# A nanobody against a plant lipid-transfer protein

The starting design is a nanobody whose three binding loops, CDR1 to CDR3, rest on a mostly helical face of a Solanaceae non-specific lipid-transfer protein.

Target: MAISRKLVKPLSLLLLYMVLLAESPPRAEAAITCSTVVNSLIPCLSYVMNGGKVPPTCCQGIKSLYGAAKTAADRRSVCSCLKTAASSVSGINFKNAAALPGKCGVKNIPFKISPKADCSKVK

Starting design: QLQLQESGPGLVKPSETLSLTCTVSGGSVSSSSYYWGWIRQPPGKGLEWIGDIVIGRLTNYNPSLENRVTISVDTSKNQFSLKLSSVTAADTAVYYCARGRAENYPPGAFDVRGQGTLVTVSS

Predicted structure:
Amino acid sequence: MAISRKLVKPLSLLLLYMVLLAESPPRAEAAITCSTVVNSLIPCLSYVMNGGKVPPTCCQGIKSLYGAAKTAADRRSVCSCLKTAASSVSGINFKNAAALPGKCGVKNIPFKISPKADCSKVK
Amino acid sequence: QLQLQESGPGLVKPSETLSLTCTVSGGSVSSSSYYWGWIRQPPGKGLEWIGDIVIGRLTNYNPSLENRVTISVDTSKNQFSLKLSSVTAADTAVYYCARGRAENYPPGAFDVRGQGTLVTVSS
Repeated sequence: MAISRKLVKPLSLLLLYMVLLAESPPRAEAAITCSTVVNSLIPCLSYVMNGGKVPPTCCQGIKSLYGAAKTAADRRSVCSCLKTAASSVSGINFKNAAALPGKCGVKNIPFKISPKADCSKVK
Repeated sequence: QLQLQESGPGLVKPSETLSLTCTVSGGSVSSSSYYWGWIRQPPGKGLEWIGDIVIGRLTNYNPSLENRVTISVDTSKNQFSLKLSSVTAADTAVYYCARGRAENYPPGAFDVRGQGTLVTVSS
């Protein structure tokens, strides 16, 4: 290997350093986790189980998830997280769950909240 | 009237598991309107949120403790419990069980708290 010291410049080391810093946790923070999905919607639980008033914080959580799910992969992840949660929580009224996005002014949700959802078809 | 009562050993040896139970009277640990959690206060320090559980299934833990903490519910006894593994002297604190409203999630916003129980970690 015949790389002279003149060709290995401080700028190249700086670029390597900037790349290493850029790879520090931003991708983990951009990824949608099931913890984030479920926690954002905890305020919705009373409505989806018992009906009645939809708390404003429930609608804030739905809008936040809708805005955060920017790719088809994000939307599939949200679908899978909600499918798993719907399967593990008894007493969910799925008519109420289906009505929630509309009650919060969120349209064009690409899937239905159901333990039987086919998340592979989510676009 | 809702009452929360902590119970468990007041002395725990280092490296062992701290185990506490909260007995709920005048309410249900299964309610979708509430979440149930644990906080602690080390001597001379502020309150620290440990974690919570919603509808007996959905858990959230303080990231600094999450690999040592388990919160669970026993619906037949109307109780919820804390296990904190591998304790050290730093885990000496007054431990409180608490309730919060699901519509006010996130964690740490409890509206009812037990009287607290001192747990000392000592050889």

Numbering runs sequentially along each chain, without an antibody scheme, and residues are the binder's unless marked as the target's. In CDR1, Ser32 meets target Leu45, Met49 and Asn50. In CDR2, Val54, Ile55 and Leu58 cover hydrophobic target Val38, Ile42, Leu45 and Val89, while Asn60 hydrogen-bonds to target Asn39. In CDR3, Glu103 reaches target Pro55 and Thr57, and Tyr105 lies against a helix.

All structures and effects on binding here are computational predictions, not measurements.

## CDR3 and CDR2 around target Ile42

Problem 1. Tyr105 rests on target Asn39, Ile42 and Pro43. Is Tyr105Val predicted to lose affinity?

Solution. Yes, the predicted loss is large, and no reliable pose emerges. Valine is probably too short to cover what the ring covers.

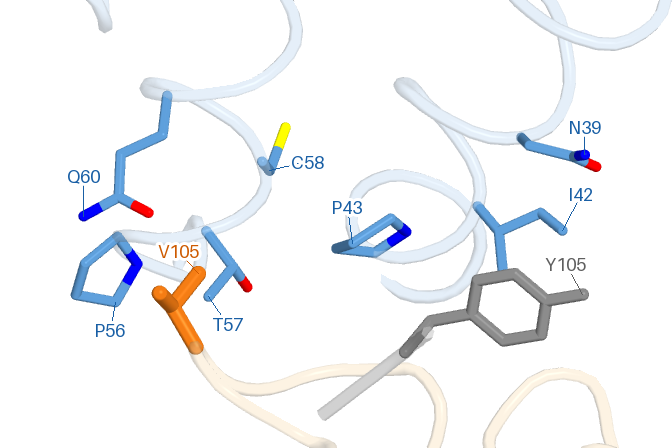
Tyr105Val near target Asn39, Ile42 and Pro43, with the old side chain gray, the new one orange and target residues blue. The close-ups each come from a single predicted structure, whose polar contacts are dashed; the text goes by what most predictions agree on, which may be fewer bonds.

Problem 2. Val54 contacts target Ile42. Would you expect Val54Pro to strengthen, weaken or preserve binding?

Solution. It weakens binding sharply, by this estimate, leaving the pose uncertain. Proline restricts the backbone and may distort CDR2.

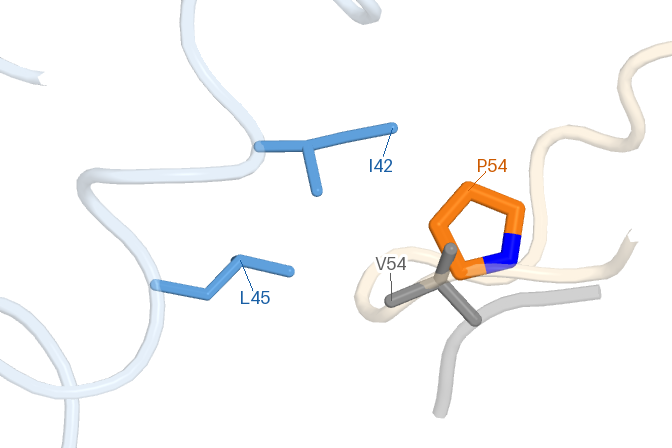
Val54Pro beside target Ile42 and Leu45.

Problem 3. Ser33 grazes target Ser46, and Leu58 sits against target Val38. For predicted binding, is Ser33Asp+Leu58Val an upgrade or a downgrade?

Solution. A large downgrade, with no dependable pose. The added charge or the shorter hydrophobic side chain could be responsible.

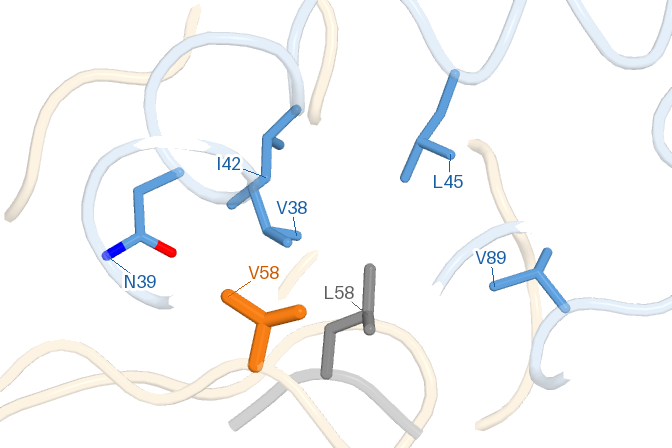
Leu58Val near target Val38 and Ile42.

Problem 4. From those same contacts, how does Ser33His+Leu58Ile alter modelled recognition of the target?

Solution. Modelled recognition improves, and this becomes the running best. His33 brushes target Ser46 and Asn50, while Ile58 touches target Ile42 as well as Val38. Broader hydrophobic contact may help, but neither swap is tested alone.

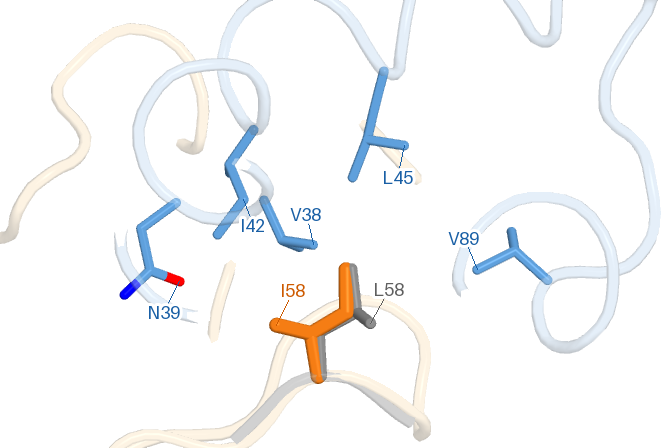
Leu58Ile near target Val38 and Ile42.

Problem 5. Tyr105 still covers target Asn39, Ile42 and Pro43. Does Tyr105Arg lose predicted affinity?

Solution. Yes, predicted affinity falls steeply, and the binder cannot be placed with confidence. Arginine has length, but its flexible, charged side chain probably suits this uncharged patch poorly.

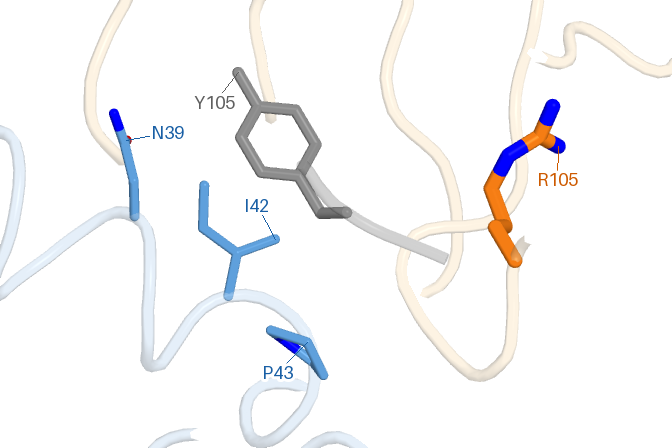
Tyr105Arg beside target Asn39, Ile42 and Pro43.

Problem 6. On that same patch, is Tyr105Val expected to strengthen, weaken or preserve binding now that His33 and Ile58 are present?

Solution. It greatly weakens predicted binding, again without a settled pose. The earlier gain apparently cannot offset losing tyrosine.

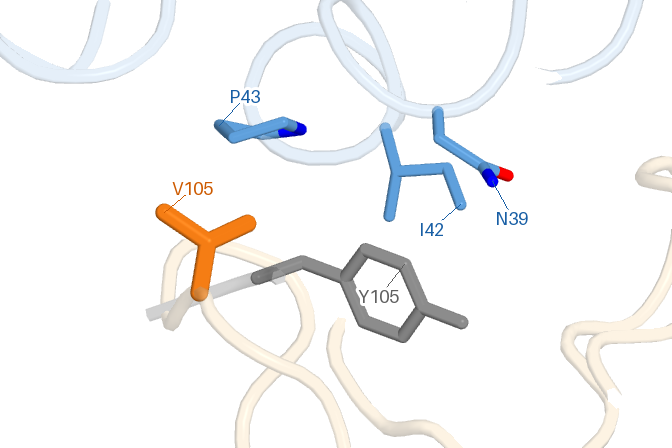
Tyr105Val beside target Asn39, Ile42 and Pro43.

## The polar contacts at target Asn50 and Ser88

Problem 7. Ser32 touches target Leu45 and hydrogen-bonds to target Asn50; Asn60 bonds to target Asn39. Is Ser32Thr+Asn60Phe a predicted upgrade or downgrade?

Solution. A downgrade. Thr32 keeps its hydrogen bond but leans on target Met49. Phe60 trades its bond for packing against target Val38, Asn39 and Ile42, and Arg57 loses a bond to the backbone of target Ser88. The added packing may not repay the lost polar pairing at position 60, though Thr32 could also be at fault.

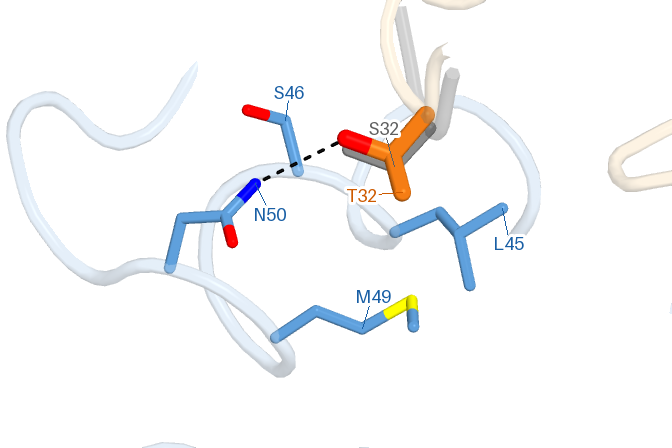
Ser32Thr near target Leu45, Met49 and Asn50.

Problem 8. Ser32 meets target Leu45 and Asn50, and Arg57 bonds to the backbone of target Ser88. How does Ser32Thr+Arg57Asp alter computed recognition?

Solution. Computed recognition worsens greatly. Thr32 contacts target Ser46 and Met49 and keeps its hydrogen bond, while Asp57 only skims target Ser88. Ile55 gains target Met49, and Ile58 exchanges target Ile42 for Val89. Charge reversal is a plausible cause, but it is not isolated.

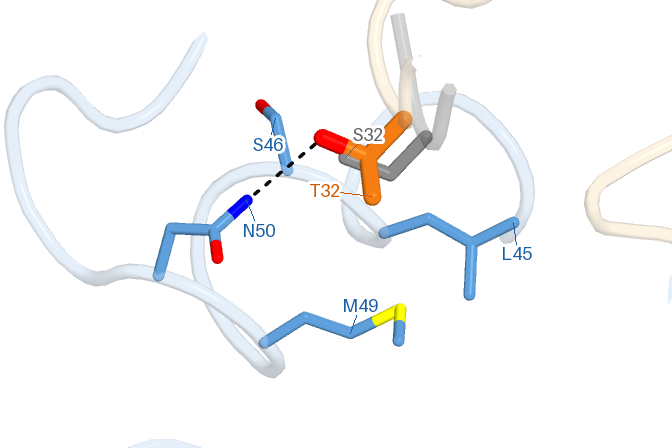
Ser32Thr near target Ser46, Met49 and Asn50.

Problem 9. Arg57Lys replaces that same partner of target Ser88. Is it predicted to lose affinity?

Solution. No, it gains predicted affinity and is carried forward. Lys57 hardly reaches target Ser88, so that hydrogen bond appears dispensable. The positive charge remains, but the contacts do not explain the gain.

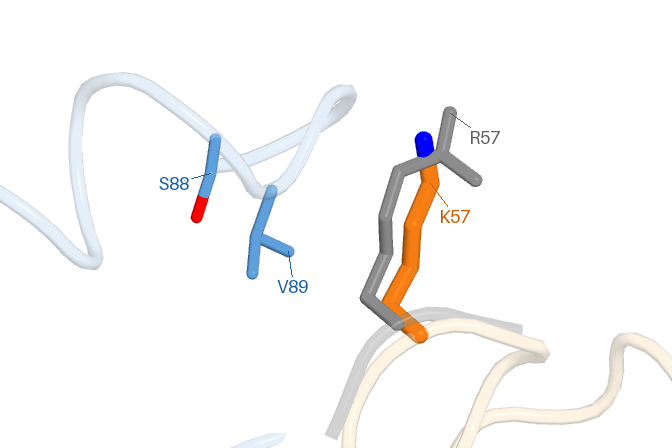
Arg57Lys beside target Ser88 and Val89.

Problem 10. Ser32 still meets target Leu45 and Asn50, and Glu103 makes a backbone hydrogen bond with target Thr57. Would you expect Ser32Asn+Glu103Trp to strengthen, weaken or preserve binding?

Solution. It weakens binding severely, by this estimate, and yields no trustworthy pose. Tryptophan may crowd CDR3, or asparagine may upset CDR1.

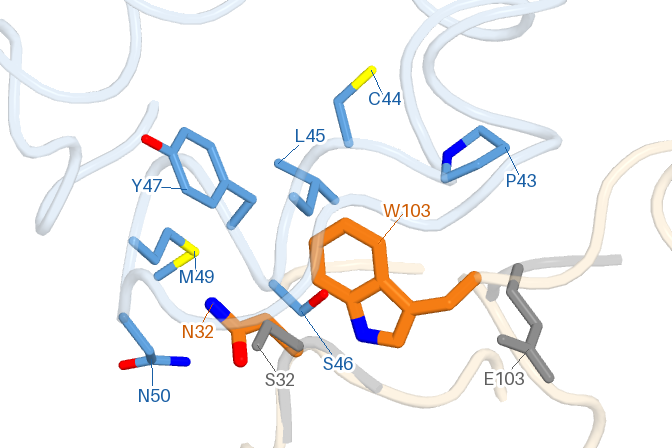
Ser32Asn+Glu103Trp, with target Pro43, Leu45, Met49 and Asn50.

## The patch at target Leu45 and Met49

Problem 11. Ala102 makes glancing contact with target Ile42 and Pro43. For predicted binding, is Ala102Phe an upgrade or a downgrade?

Solution. An upgrade, and the new running best. Phe102 settles against target Leu45, probably burying hydrophobic surface beyond alanine's reach. Ser32 moves from target Leu45 to Met49 and adds a backbone hydrogen bond with target Asn50. His33 leaves target Ser46 to press on Asn50, and Ile58 loses target Ile42.

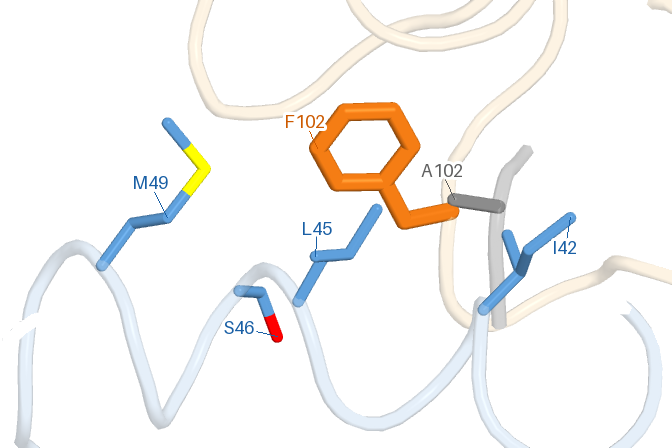
Ala102Phe near target Ile42, Leu45 and Met49.

Problem 12. Ser32 now touches target Met49 and hydrogen-bonds to target Asn50; Ile55 contacts target Val89. How does Ser32His+Ile55Val alter modelled recognition?

Solution. Modelled recognition improves, and both swaps are kept. His32 retains target Met49 and the backbone bond with target Asn50, though serine's other bond goes. Val55 touches both target Met49 and Val89. Closer packing around the methionine may explain the pair's gain.

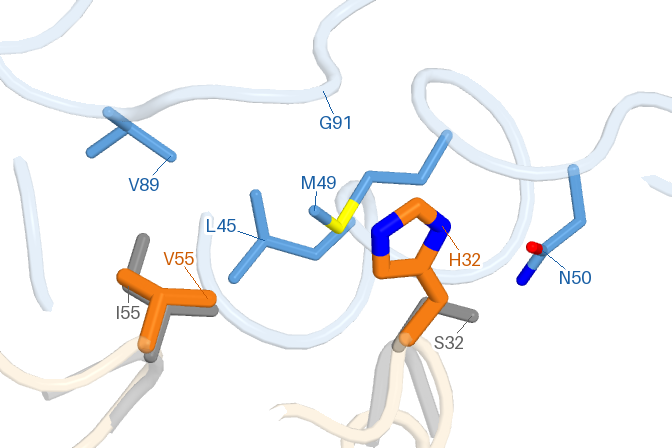
Ser32His+Ile55Val near target Met49, Asn50 and Val89.

Problem 13. Lys57 grazes target Ser88, and Phe102 lies on target Leu45. Does Lys57Tyr+Phe102His lose predicted affinity?

Solution. Yes, the predicted loss is large. Tyr57 rests on target Ser88 and His102 on target Ile42 and Leu45, but the pose shifts and Tyr105 loses target Asn39. A more polar ring may suit this hydrophobic patch less well, although replacing lysine could also contribute.

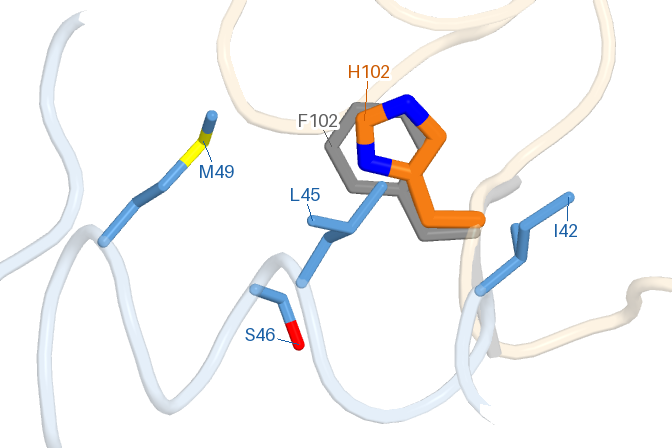
Phe102His near target Ile42 and Leu45.

Problem 14. His33 packs against and hydrogen-bonds to target Asn50, while Phe102 covers target Leu45. Is His33Ser+Phe102Ala expected to strengthen, weaken or preserve binding?

Solution. It weakens predicted binding greatly. Ser33 merely brushes target Ser46, as Ala102 does target Ile42 and Pro43. His32 loses its backbone bond with target Asn50, and Val55 loses target Met49. The larger side chains may support their neighbours, consistent with Phe102's effect in trial 11.

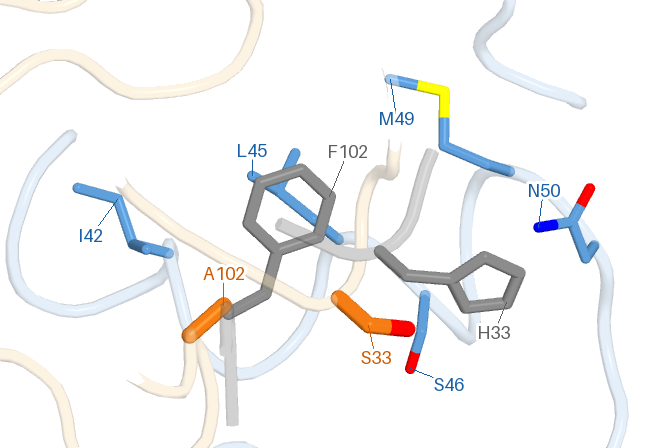
His33Ser+Phe102Ala near target Leu45, Ser46 and Asn50.

## The helical face from target Val38 to Pro43

Problem 15. Ile58 sits against target Val38. For computed binding, is Ile58Tyr an upgrade or a downgrade?

Solution. A steep downgrade, with no reliable placement. A bulky ring with a polar tip probably fits poorly where isoleucine sits.

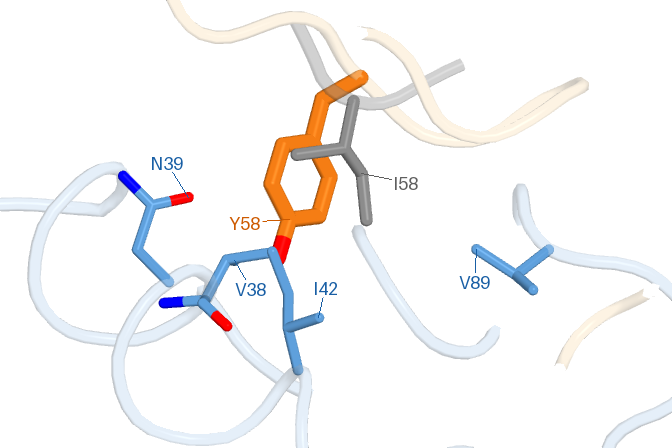
Ile58Tyr near target Val38, Ile42 and Val89.

Problem 16. Tyr105 spans target Asn39, Ile42 and Pro43. How does Tyr105Met alter predicted recognition?

Solution. Predicted recognition becomes far worse, and the pose is uncertain. With valine and arginine also losing, neither hydrophobicity nor length seems sufficient; the flat ring probably matters.

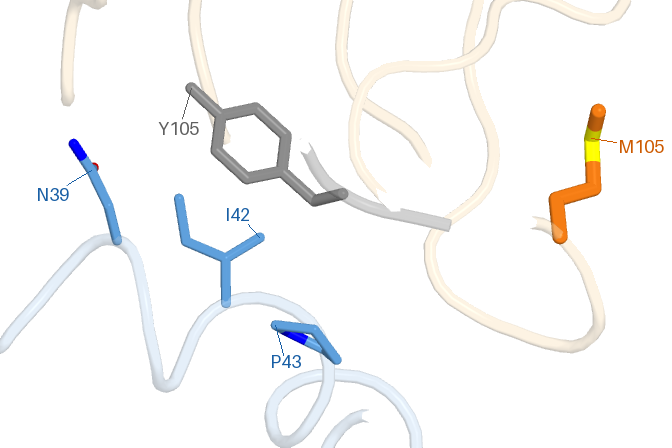
Tyr105Met beside target Asn39, Ile42 and Pro43.

## The whole interface

The best design carries Ser32His+Ser33His+Ile55Val+Arg57Lys+Leu58Ile+Ala102Phe. It is predicted to bind far better than the start, with a confidently modelled interface.

Final design: QLQLQESGPGLVKPSETLSLTCTVSGGSVSSHHYYWGWIRQPPGKGLEWIGDIVVGKITNYNPSLENRVTISVDTSKNQFSLKLSSVTAADTAVYYCARGRFENYPPGAFDVRGQGTLVTVSS

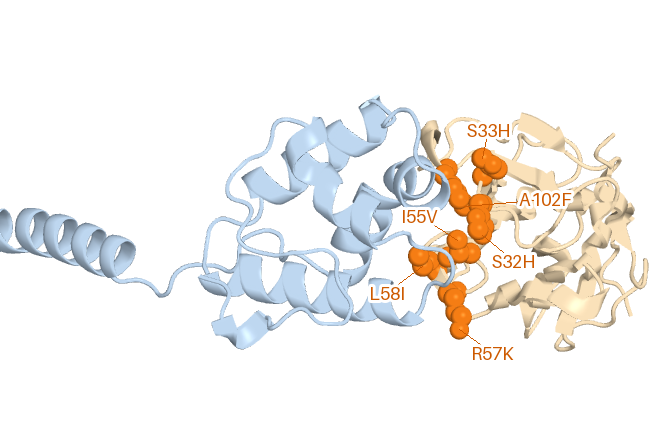
The final complex, with the target pale blue, the binder pale orange and side chains changed from the start as orange spheres.

The predictions favor an aromatic CDR3, with Tyr105 across target Asn39, Ile42 and Pro43, and Phe102 on target Leu45. In CDR2 they favor branched hydrophobic side chains: Val54 on target Ile42, Val55 on target Met49 and Val89, and Ile58 on target Val38. Around these, the favored design hydrogen-bonds through His32 and His33 to target Asn50, Asn60 to target Asn39, and Glu103 to target Thr57, and has lysine at position 57. Only Lys57 and Phe102 show their benefit individually.

The predictions argue against replacing Tyr105 with a nonaromatic residue, or placing proline at 54 or tyrosine at 58. Paired swaps also cast doubt on aspartate at 33 or 57, histidine at 102, and large aromatics at 60 or 103.